# Tuning an antibody against an archaeal sulfur transfer protein

The surface this antibody covers spans the edge of a helix, strands bearing leucine and methionine, and a long loop that mixes prolines with acidic and polar residues. It belongs to a sulfur transfer protein involved in thiamine biosynthesis, from Euryarchaeota.

Target sequence: MKVKVKVSLVGFEPKEKELILEENSTYLDILNIFSINPESVLILKDGSPVPLDDVVEEGEIKIMKVISGG

The binder is an Fv, a pair of heavy-chain and light-chain variable domains.

Starting design: VH: EVQLQQSGPELVKPGASVKVSCKASGYSSDSFVNYWVKQSHGKSLEWIGYIVPYNDFTSYNQKFKGKATLTVDKSSSTAFMHLNSLTSEDSAVYYCARDFHSGGEKKEYWGQGTSVTVSS VL: DIVLTQSPASLAVSLGQRATISCKASQSDGDDDFYVFNWYQQKPGQPPKLLIYAASNLASAIPARFSGSGSGTDFTLNIHPVQEEDAATYYCQQTDPYVYTFGGGTKLEIK

A model of the two together, with the target as the first chain:
């Protein structure tokens, strides 16, 4: 079963994108789709960070840039 | 099961510094955020700041910039908060917490609190 | 700077009745996809306990008599029916990705 996720990006383009992912996709897989360095971001669901190796759940997430000095 | 164990109470003189530790056990993860909260006696909660363990990114409440410094030792799964130049206004209970979303729900763990008393 | 104003500062509610606690933010987030609103319960000598996250989601192991609602700048915590163990102080909290703010608290007593 495929999983629908709305992704909002802070500090990246595109600002929003809806993804349709294979069952058991991880949050790291989403970062790979956007070619984002995992060590430069937090992924937030309902305001809380998600572990990158967790399986993606339907709904909305935010990817925000967290960079030293920022 | 995740448990956060904070260091014991501190009784210190004005002008001193204190370093509060918060050690996690039962679950180790770099993906969550360690945050700290101050509560003076009979007062509301004040957020101090957070640190992201995997890249040491920090964000502070403006009120605590220059007062508090947050660090993490990943090898021991321990977060630290350093408070400098202590005054009586810094006397409070300090909590550490970890926050993350997994399994369809928000998961939040709190330490037991560390009492800091600055002698007048 | 966001200020969260809770009302009332304290209330006394009869066992079995409804308690309603309000939290108002001094400004909305405009683009608002980043602001998250939570409710906490705290009893003396204990750390805070998460009740409601993201305005209306019930936290794990929290009884269904707790509910949250609201949007924009106005948020509400409801407790119905109120029970003896609900005597506590309640805090609202607003988070954005970089900044967290707590309300001043509301003390609930059972009369």
């Amino acid at each position: 079963m495929k999983v629908k996720v709305k992704v909002s990006l802070v500090g990246f383009e595109p600002k929003e994108k809806e993804l349709i992912l294979e069952e058991n996709s991880t949050y790291l897989d989403i970062l790979n789709i956007f070619s984002i360095n995992p060590e430069s971001v937090l992924i937030l669901k309902d305001g809380s960070p998600v572990p990158l190796d967790d399986v993606v759940e339907e709904g909305e997430i935010k990817i925000m840039k967290v960079i030293s000095g920022g | 099961e995740v448990q956060l164990q904070q260091s014991g109470p501190e009784l210190v003189k004005p002008g001193a510094s204190v370093k509060v530790s918060c050690k996690a056990s039962g679950y180790s993860s770099d993906s969550f955020v360690n945050y700290w909260v101050k509560q003076s006696h009979g007062k509301s909660l004040e957020w101090i700041g957070y640190i992201v363990p995997y890249n040491d990114f920090t964000s502070y409440n403006q009120k605590f910039k220059g007062k508090a410094t947050l660090t993490v030792d990943k090898s021991s799964s321990t977060a630290f908060m350093h408070l400098n130049s202590l005054t009586s206004e810094d006397s409070a209970v300090y909590y550490c917490a970890r926050d993350f979303h997994s399994g369809g729900e928000k998961k939040e763990y709190w330490g037991q609190g560390t009492s800091v008393t600055v002698s007048s | 700077d966001i200020v969260l104003t809770q009302s009332p500062a304290s209330l006394a509610v009869s066992l079995g009745q409804r308690a309603t606690i309000s939290c108002k933010a001094s400004q909305s987030d405009g683009d608002d996809d980043f602001y998250v609103f939570n409710w906490y319960q705290q009893k003396p000598g204990q750390p805070p306990k998460l009740l409601i996250y993201a305005a209306s989601n019930l936290a794990s192991a929290i009884p269904a008599r707790f509910s949250g609602s609201g949007s924009g700048t106005d948020f509400t915590l409801n407790i119905h029916p109120v029970q003896e163990e609900d005597a506590a102080t309640y805090y609202c909290q607003q988070t954005d990705p970089y900044v967290y703010t707590f309300g001043g608290g509301t003390k609930l007593e059972i009369k």

All structures and effects on binding here are computed, not measured. Residues are numbered sequentially along each chain, rather than by an antibody scheme.

## Light-chain V36H and Y98Q

Does binding survive light-chain V36H and Y98Q intact?

Result: Yes, predicted binding is about the same, and the starting design stays.

In CDR-L1, histidine rests against target D46 and G47, as valine does. In CDR-L3, tyrosine lies against target M64 and hydrogen-bonds to the K65 backbone, whereas glutamine only grazes M64. Light-chain F34 also loses target V10 and K62, so this side of the interface seems forgiving.

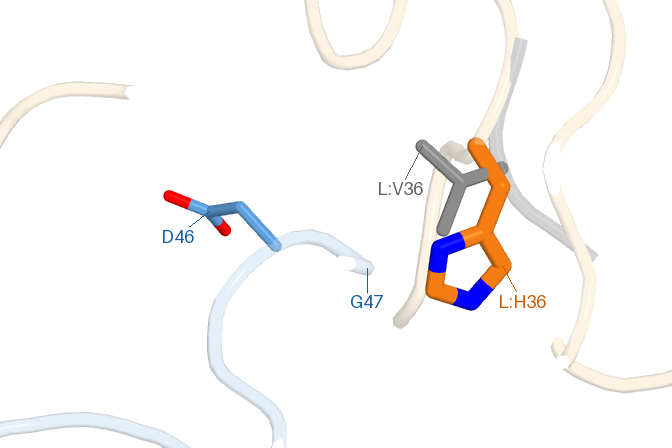
Light-chain V36H beside target D46 and G47, with the old side chain gray, the new one orange and target residues blue. Only one of the repeated predictions is pictured each time, with dashes for its possible hydrogen bonds; the text follows the consensus of the predictions, so the two can differ.

## Heavy-chain V52H and D99W

How does the variant with heavy-chain V52H and D99W bind compared with the starting design?

Result: It is predicted to bind more weakly and is dropped.

Histidine keeps valine's CDR-H2 contact with target L42. In CDR-H3, tryptophan gives up aspartate's hydrogen bond to target S48 and merely brushes P49, while heavy-chain H101 and K106 also lose hold of S48. Disrupting this polar cluster is a plausible cause, though neither mutation is tested alone.

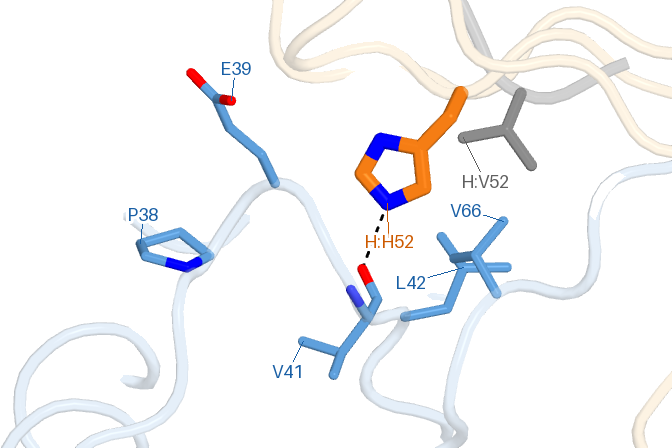
Heavy-chain V52H with target L42 and nearby P38, E39, V41 and V66.

## Heavy-chain S31T and G103H

Is the variant with heavy-chain S31T and G103H an improvement over the starting design?

Result: No, it is computed to be on par and is not carried forward.

Threonine in CDR-H1 meets target P51 as serine does. Histidine in CDR-H3, like glycine, hardly reaches target D54 and E57, and light-chain V36 slips off target G47. The added atoms apparently find little to do.

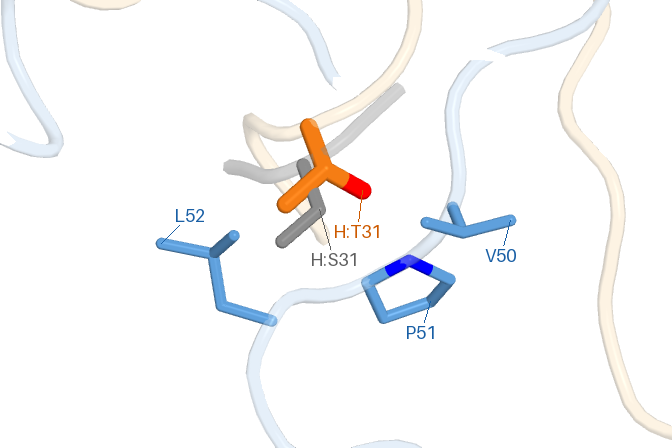
Heavy-chain S31T beside target V50, P51 and L52.

## Heavy-chain V33L

Can the heavy-chain V33L variant out-bind the starting design?

Result: Yes, it is predicted to, and it becomes the best design so far.

Both side chains sit against target P49, but the longer leucine may fit this part of CDR-H1 more snugly to the nonpolar proline ring. Heavy-chain Y54 also gains a hydrogen bond to the target P38 backbone, though its contribution is uncertain.

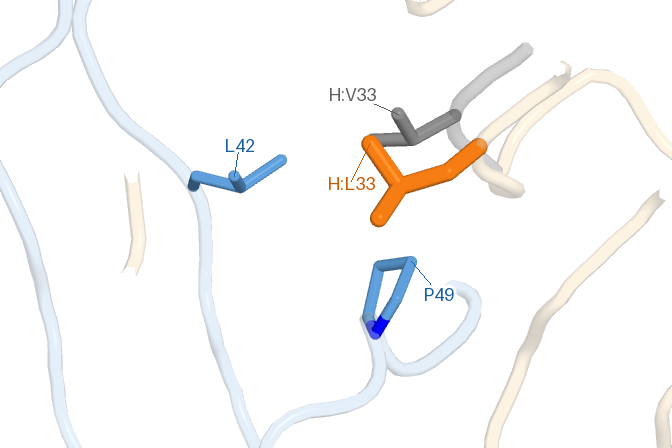
Heavy-chain V33L with target L42 and P49.

## Heavy-chain H101W and light-chain Y53F

Would you keep or drop the variant with heavy-chain H101W and light-chain Y53F?

Result: Drop it; predicted binding falls far below the best design so far.

In CDR-H3, tryptophan keeps histidine's contacts along the target loop, but trades a hydrogen bond to D46 for one to the K45 backbone. In the light-chain framework, phenylalanine retains little of tyrosine's contact with target D46.

The antibody also shifts, breaking hydrogen bonds from heavy-chain N55 and S102 to target E39 and D54, respectively. The bulkier tryptophan may force this movement, but the missing tyrosine hydroxyl could matter too.

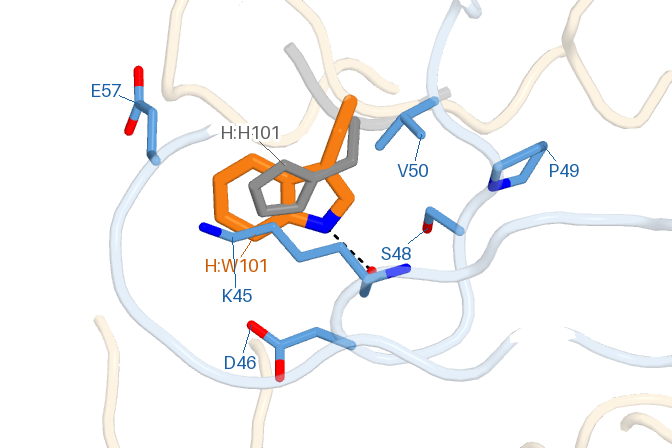
Heavy-chain H101W with target K45, D46, S48, P49, V50 and E57.

## Heavy-chain N55D

Does heavy-chain N55D affect how the antibody binds?

Result: It seems to: modelled binding is much weaker than for the best design so far, and the mutation is discarded.

This CDR-H2 asparagine hydrogen-bonds to the target E39 backbone, while aspartate instead leans on target V66. Aspartate cannot donate a hydrogen bond as the amide can, and it brings negative charge near a glutamate, which probably explains the cost. Heavy-chain S31 also loses target P51, and heavy-chain Y54 loses its bond to target P38.

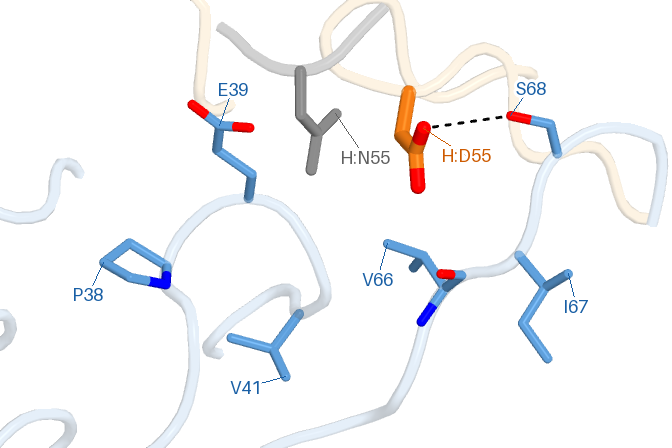
Heavy-chain N55D among target residues including P38, E39, V41 and V66.

## Light-chain Y100W

Does binding hold up under light-chain Y100W?

Result: Yes, it is predicted to match the best design so far, which stays unchanged.

The CDR-L3 tyrosine only skims target G47, and tryptophan finds no lasting contact, so little seems to be at stake. Light-chain Y98 loses its hydrogen bond to the target K65 backbone, again without evident cost.

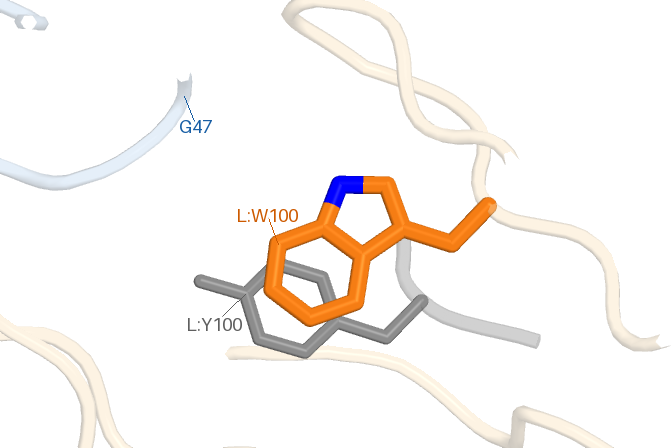
Light-chain Y100W near target G47.

## Heavy-chain S29Y and L33V

How does the variant with heavy-chain S29Y and L33V compare with the best design so far?

Result: It is expected to bind far more weakly and is set aside.

Serine lightly touches target P51, whereas tyrosine makes no stable contact. Valine still meets target P49 but undoes the earlier favorable mutation. Heavy-chain F32 gains target P51, while heavy-chain Y54 loses its bond to target P38 and heavy-chain H101 leaves target S48. The reversal probably contributes, but the tyrosine's share cannot be separated.

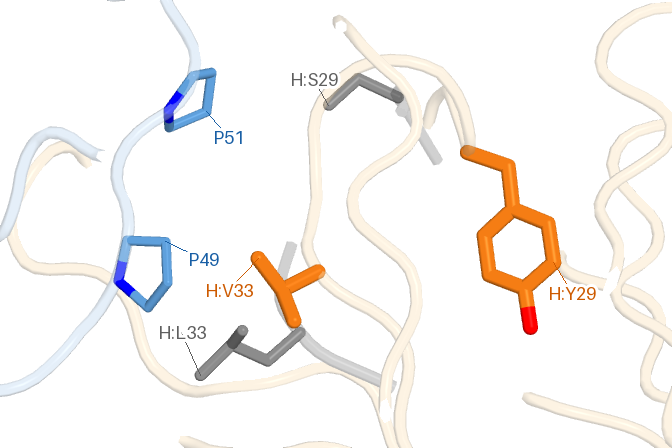
Heavy-chain L33V and S29Y with target P49 and P51.

## Heavy-chain S29L

Is the heavy-chain S29L variant an improvement over the best design so far?

Result: No, it is a large predicted step backward, so serine stays.

With leucine here, the antibody cannot be placed reliably on the target. Serine's faint contact with target P51 does not explain so large an effect. CDR-H1 may need a small or polar residue here to hold its shape, which would also fit the tyrosine variant.

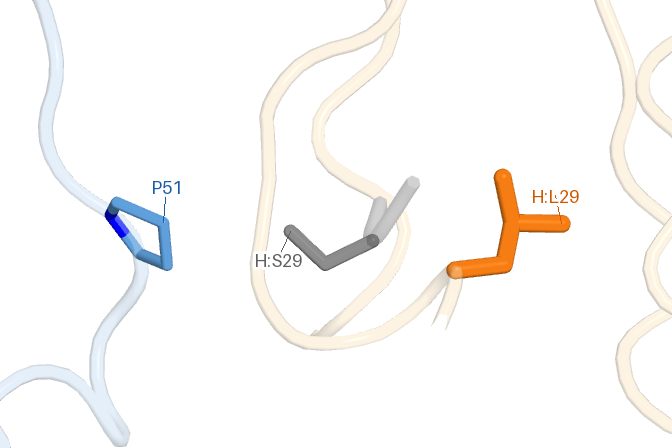
Heavy-chain S29L near target P51.

## Heavy-chain F100L

Can the heavy-chain F100L variant out-bind the best design so far?

Result: No, the prediction is a tie, and the mutation is not adopted.

Phenylalanine in CDR-H3 only grazes target S48 and P49, while leucine settles against P51. Heavy-chain S102 also gains target P51, and heavy-chain Y54 trades its bond to target P38 for contact with L42. Neither the phenylalanine ring nor that bond appears essential.

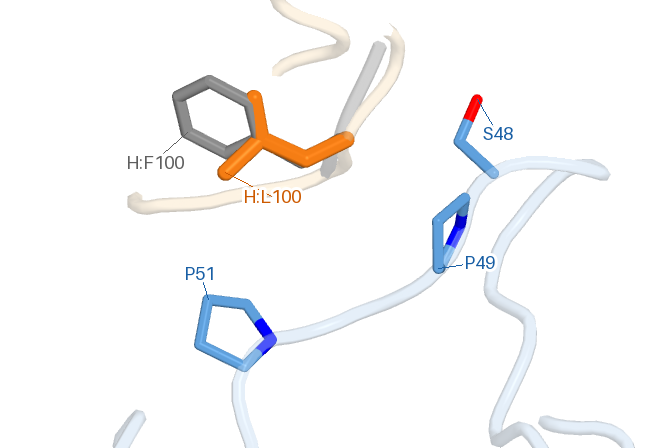
Heavy-chain F100L beside target S48, P49 and P51.

## Heavy-chain N55D and D99L

Would you keep or drop the variant with heavy-chain N55D and D99L?

Result: Drop it; computed binding suffers greatly relative to the best design so far.

The mutations replace side chains that hydrogen-bond to the target E39 backbone and S48, and no dependable bound arrangement emerges. Heavy-chain N55D is already very costly alone, so this says little about the leucine.

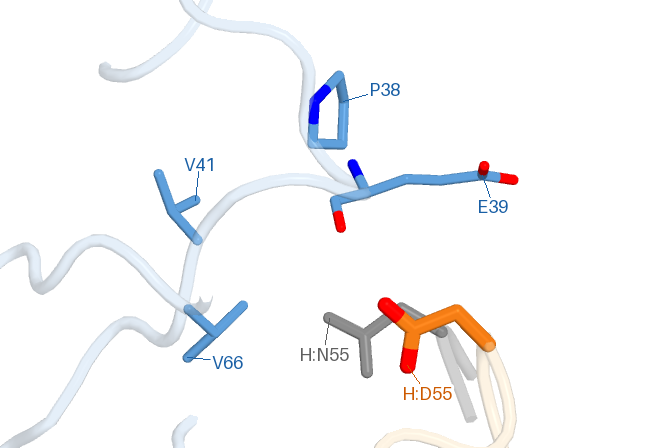
Heavy-chain N55D, with the variant laid onto the earlier design's pose, near target P38, E39, V41 and V66.

## Heavy-chain Y54S and D99L

Do heavy-chain Y54S and D99L affect binding?

Result: They seem to: predicted binding weakens, so the best design so far stands.

In CDR-H2, tyrosine covers target P38 and bonds to its backbone, while the short serine makes no lasting contact. Heavy-chain N55 also loses its bond to target E39. Nonpolar leucine cannot reproduce aspartate's hydrogen bond to target S48 and only brushes P49. Either mutation, or both, could be responsible.

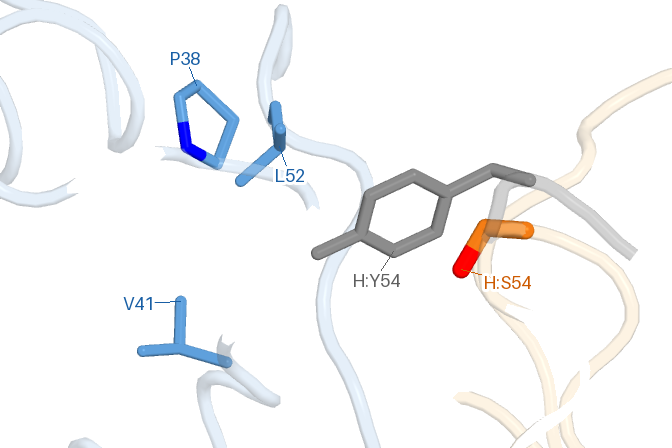
Heavy-chain Y54S with target P38, V41 and L52.

## Heavy-chain F57N

Does binding survive heavy-chain F57N intact?

Result: No, it is modelled as weaker than for the best design so far, and phenylalanine stays.

Both CDR-H2 side chains touch target V66, so a change of partner is not the explanation. A broad nonpolar ring probably covers valine better than a small polar amide, which pays more to shed its water.

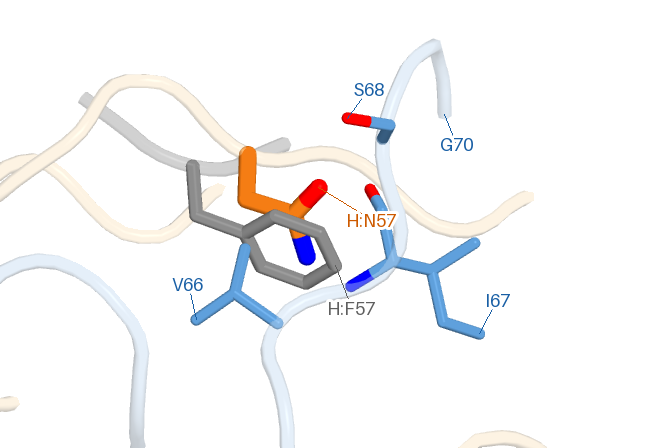
Heavy-chain F57N beside target V66, I67, S68 and G70.

## Heavy-chain S31D and S59E

How does the variant with heavy-chain S31D and S59E bind compared with the best design so far?

Result: It is predicted to bind less tightly and is left behind.

Aspartate keeps serine's contact with target P51 and adds a hydrogen bond to the L52 backbone. Heavy-chain position 59, in CDR-H2, has no steady partner before or after, and heavy-chain Y54 loses its bond to target P38. Extra negative charge facing an already acidic surface may outweigh the new bond.

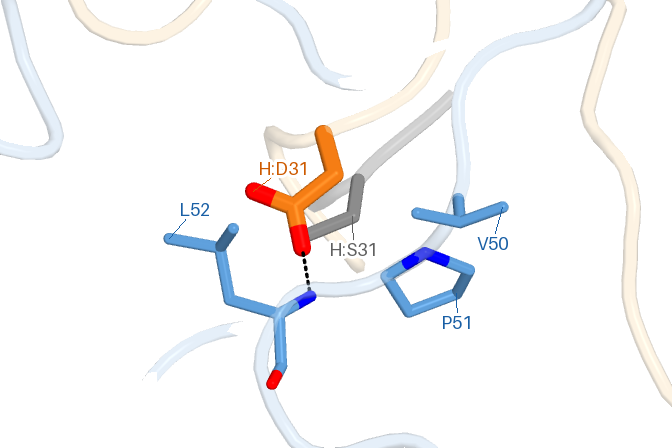
Heavy-chain S31D beside target V50, P51 and L52.

## Heavy-chain F100G and light-chain Y53W

Is the variant with heavy-chain F100G and light-chain Y53W an improvement over the best design so far?

Result: Yes, predicted binding improves, and both mutations are kept.

Glycine, like phenylalanine, scarcely meets target S48 and P49, and tryptophan lies against target D46 as tyrosine does. The gains appear elsewhere: heavy-chain F32 reaches target P51, and heavy-chain H101 hydrogen-bonds to target E57. Glycine may let CDR-H3 settle, or tryptophan may offer a broader contact, but neither can be credited alone.

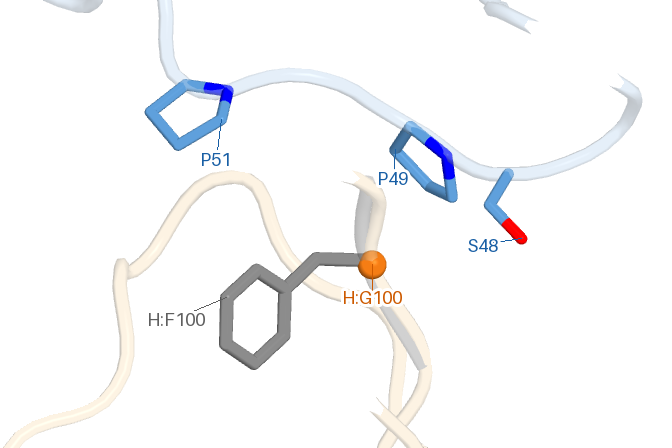
Heavy-chain F100G beside target S48, P49 and P51.

## What this target wants from a binder

The best design overall carries heavy-chain V33L and F100G with light-chain Y53W. Its interface is confidently modelled, and it is predicted to bind far better than the starting design.

Final design: VH: EVQLQQSGPELVKPGASVKVSCKASGYSSDSFLNYWVKQSHGKSLEWIGYIVPYNDFTSYNQKFKGKATLTVDKSSSTAFMHLNSLTSEDSAVYYCARDGHSGGEKKEYWGQGTSVTVSS VL: DIVLTQSPASLAVSLGQRATISCKASQSDGDDDFYVFNWYQQKPGQPPKLLIWAASNLASAIPARFSGSGSGTDFTLNIHPVQEEDAATYYCQQTDPYVYTFGGGTKLEIK

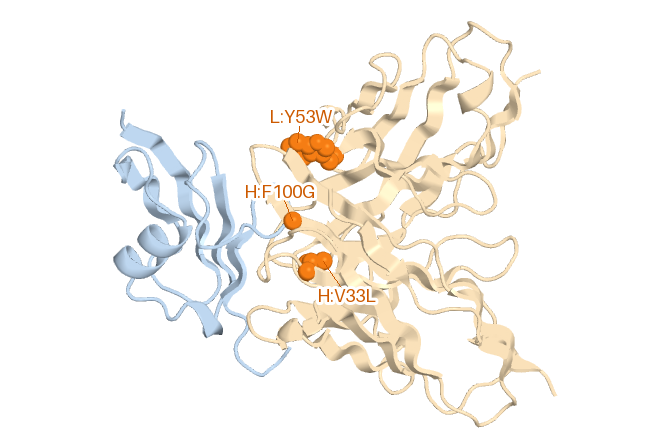
The final complex, with the target pale blue, the binder pale orange and side chains that differ from the start as orange spheres.

The predictions favor nonpolar cover for the target's nonpolar patches: heavy-chain L33 on target P49, heavy-chain F57 on target V66 and, less certainly, heavy-chain Y54 on target P38. They also favor well-matched polar groups, most clearly the heavy-chain N55 amide at the backbone of target E39 and V41. Paired mutations suggest keeping heavy-chain D99 at target S48 and heavy-chain H101 along the same loop.

Glycine at heavy-chain position 100 is favored together with tryptophan at light-chain position 53, against target D46. Light-chain positions 36, 98 and 100 tolerate the mutations tried, without predicted gain.

The predictions argue against bulk at heavy-chain position 29, aspartate at 55 and a small polar residue at 57. More tentatively, they disfavor large or nonpolar replacements at heavy-chain positions 99 and 101, and added acids at 31 and 59.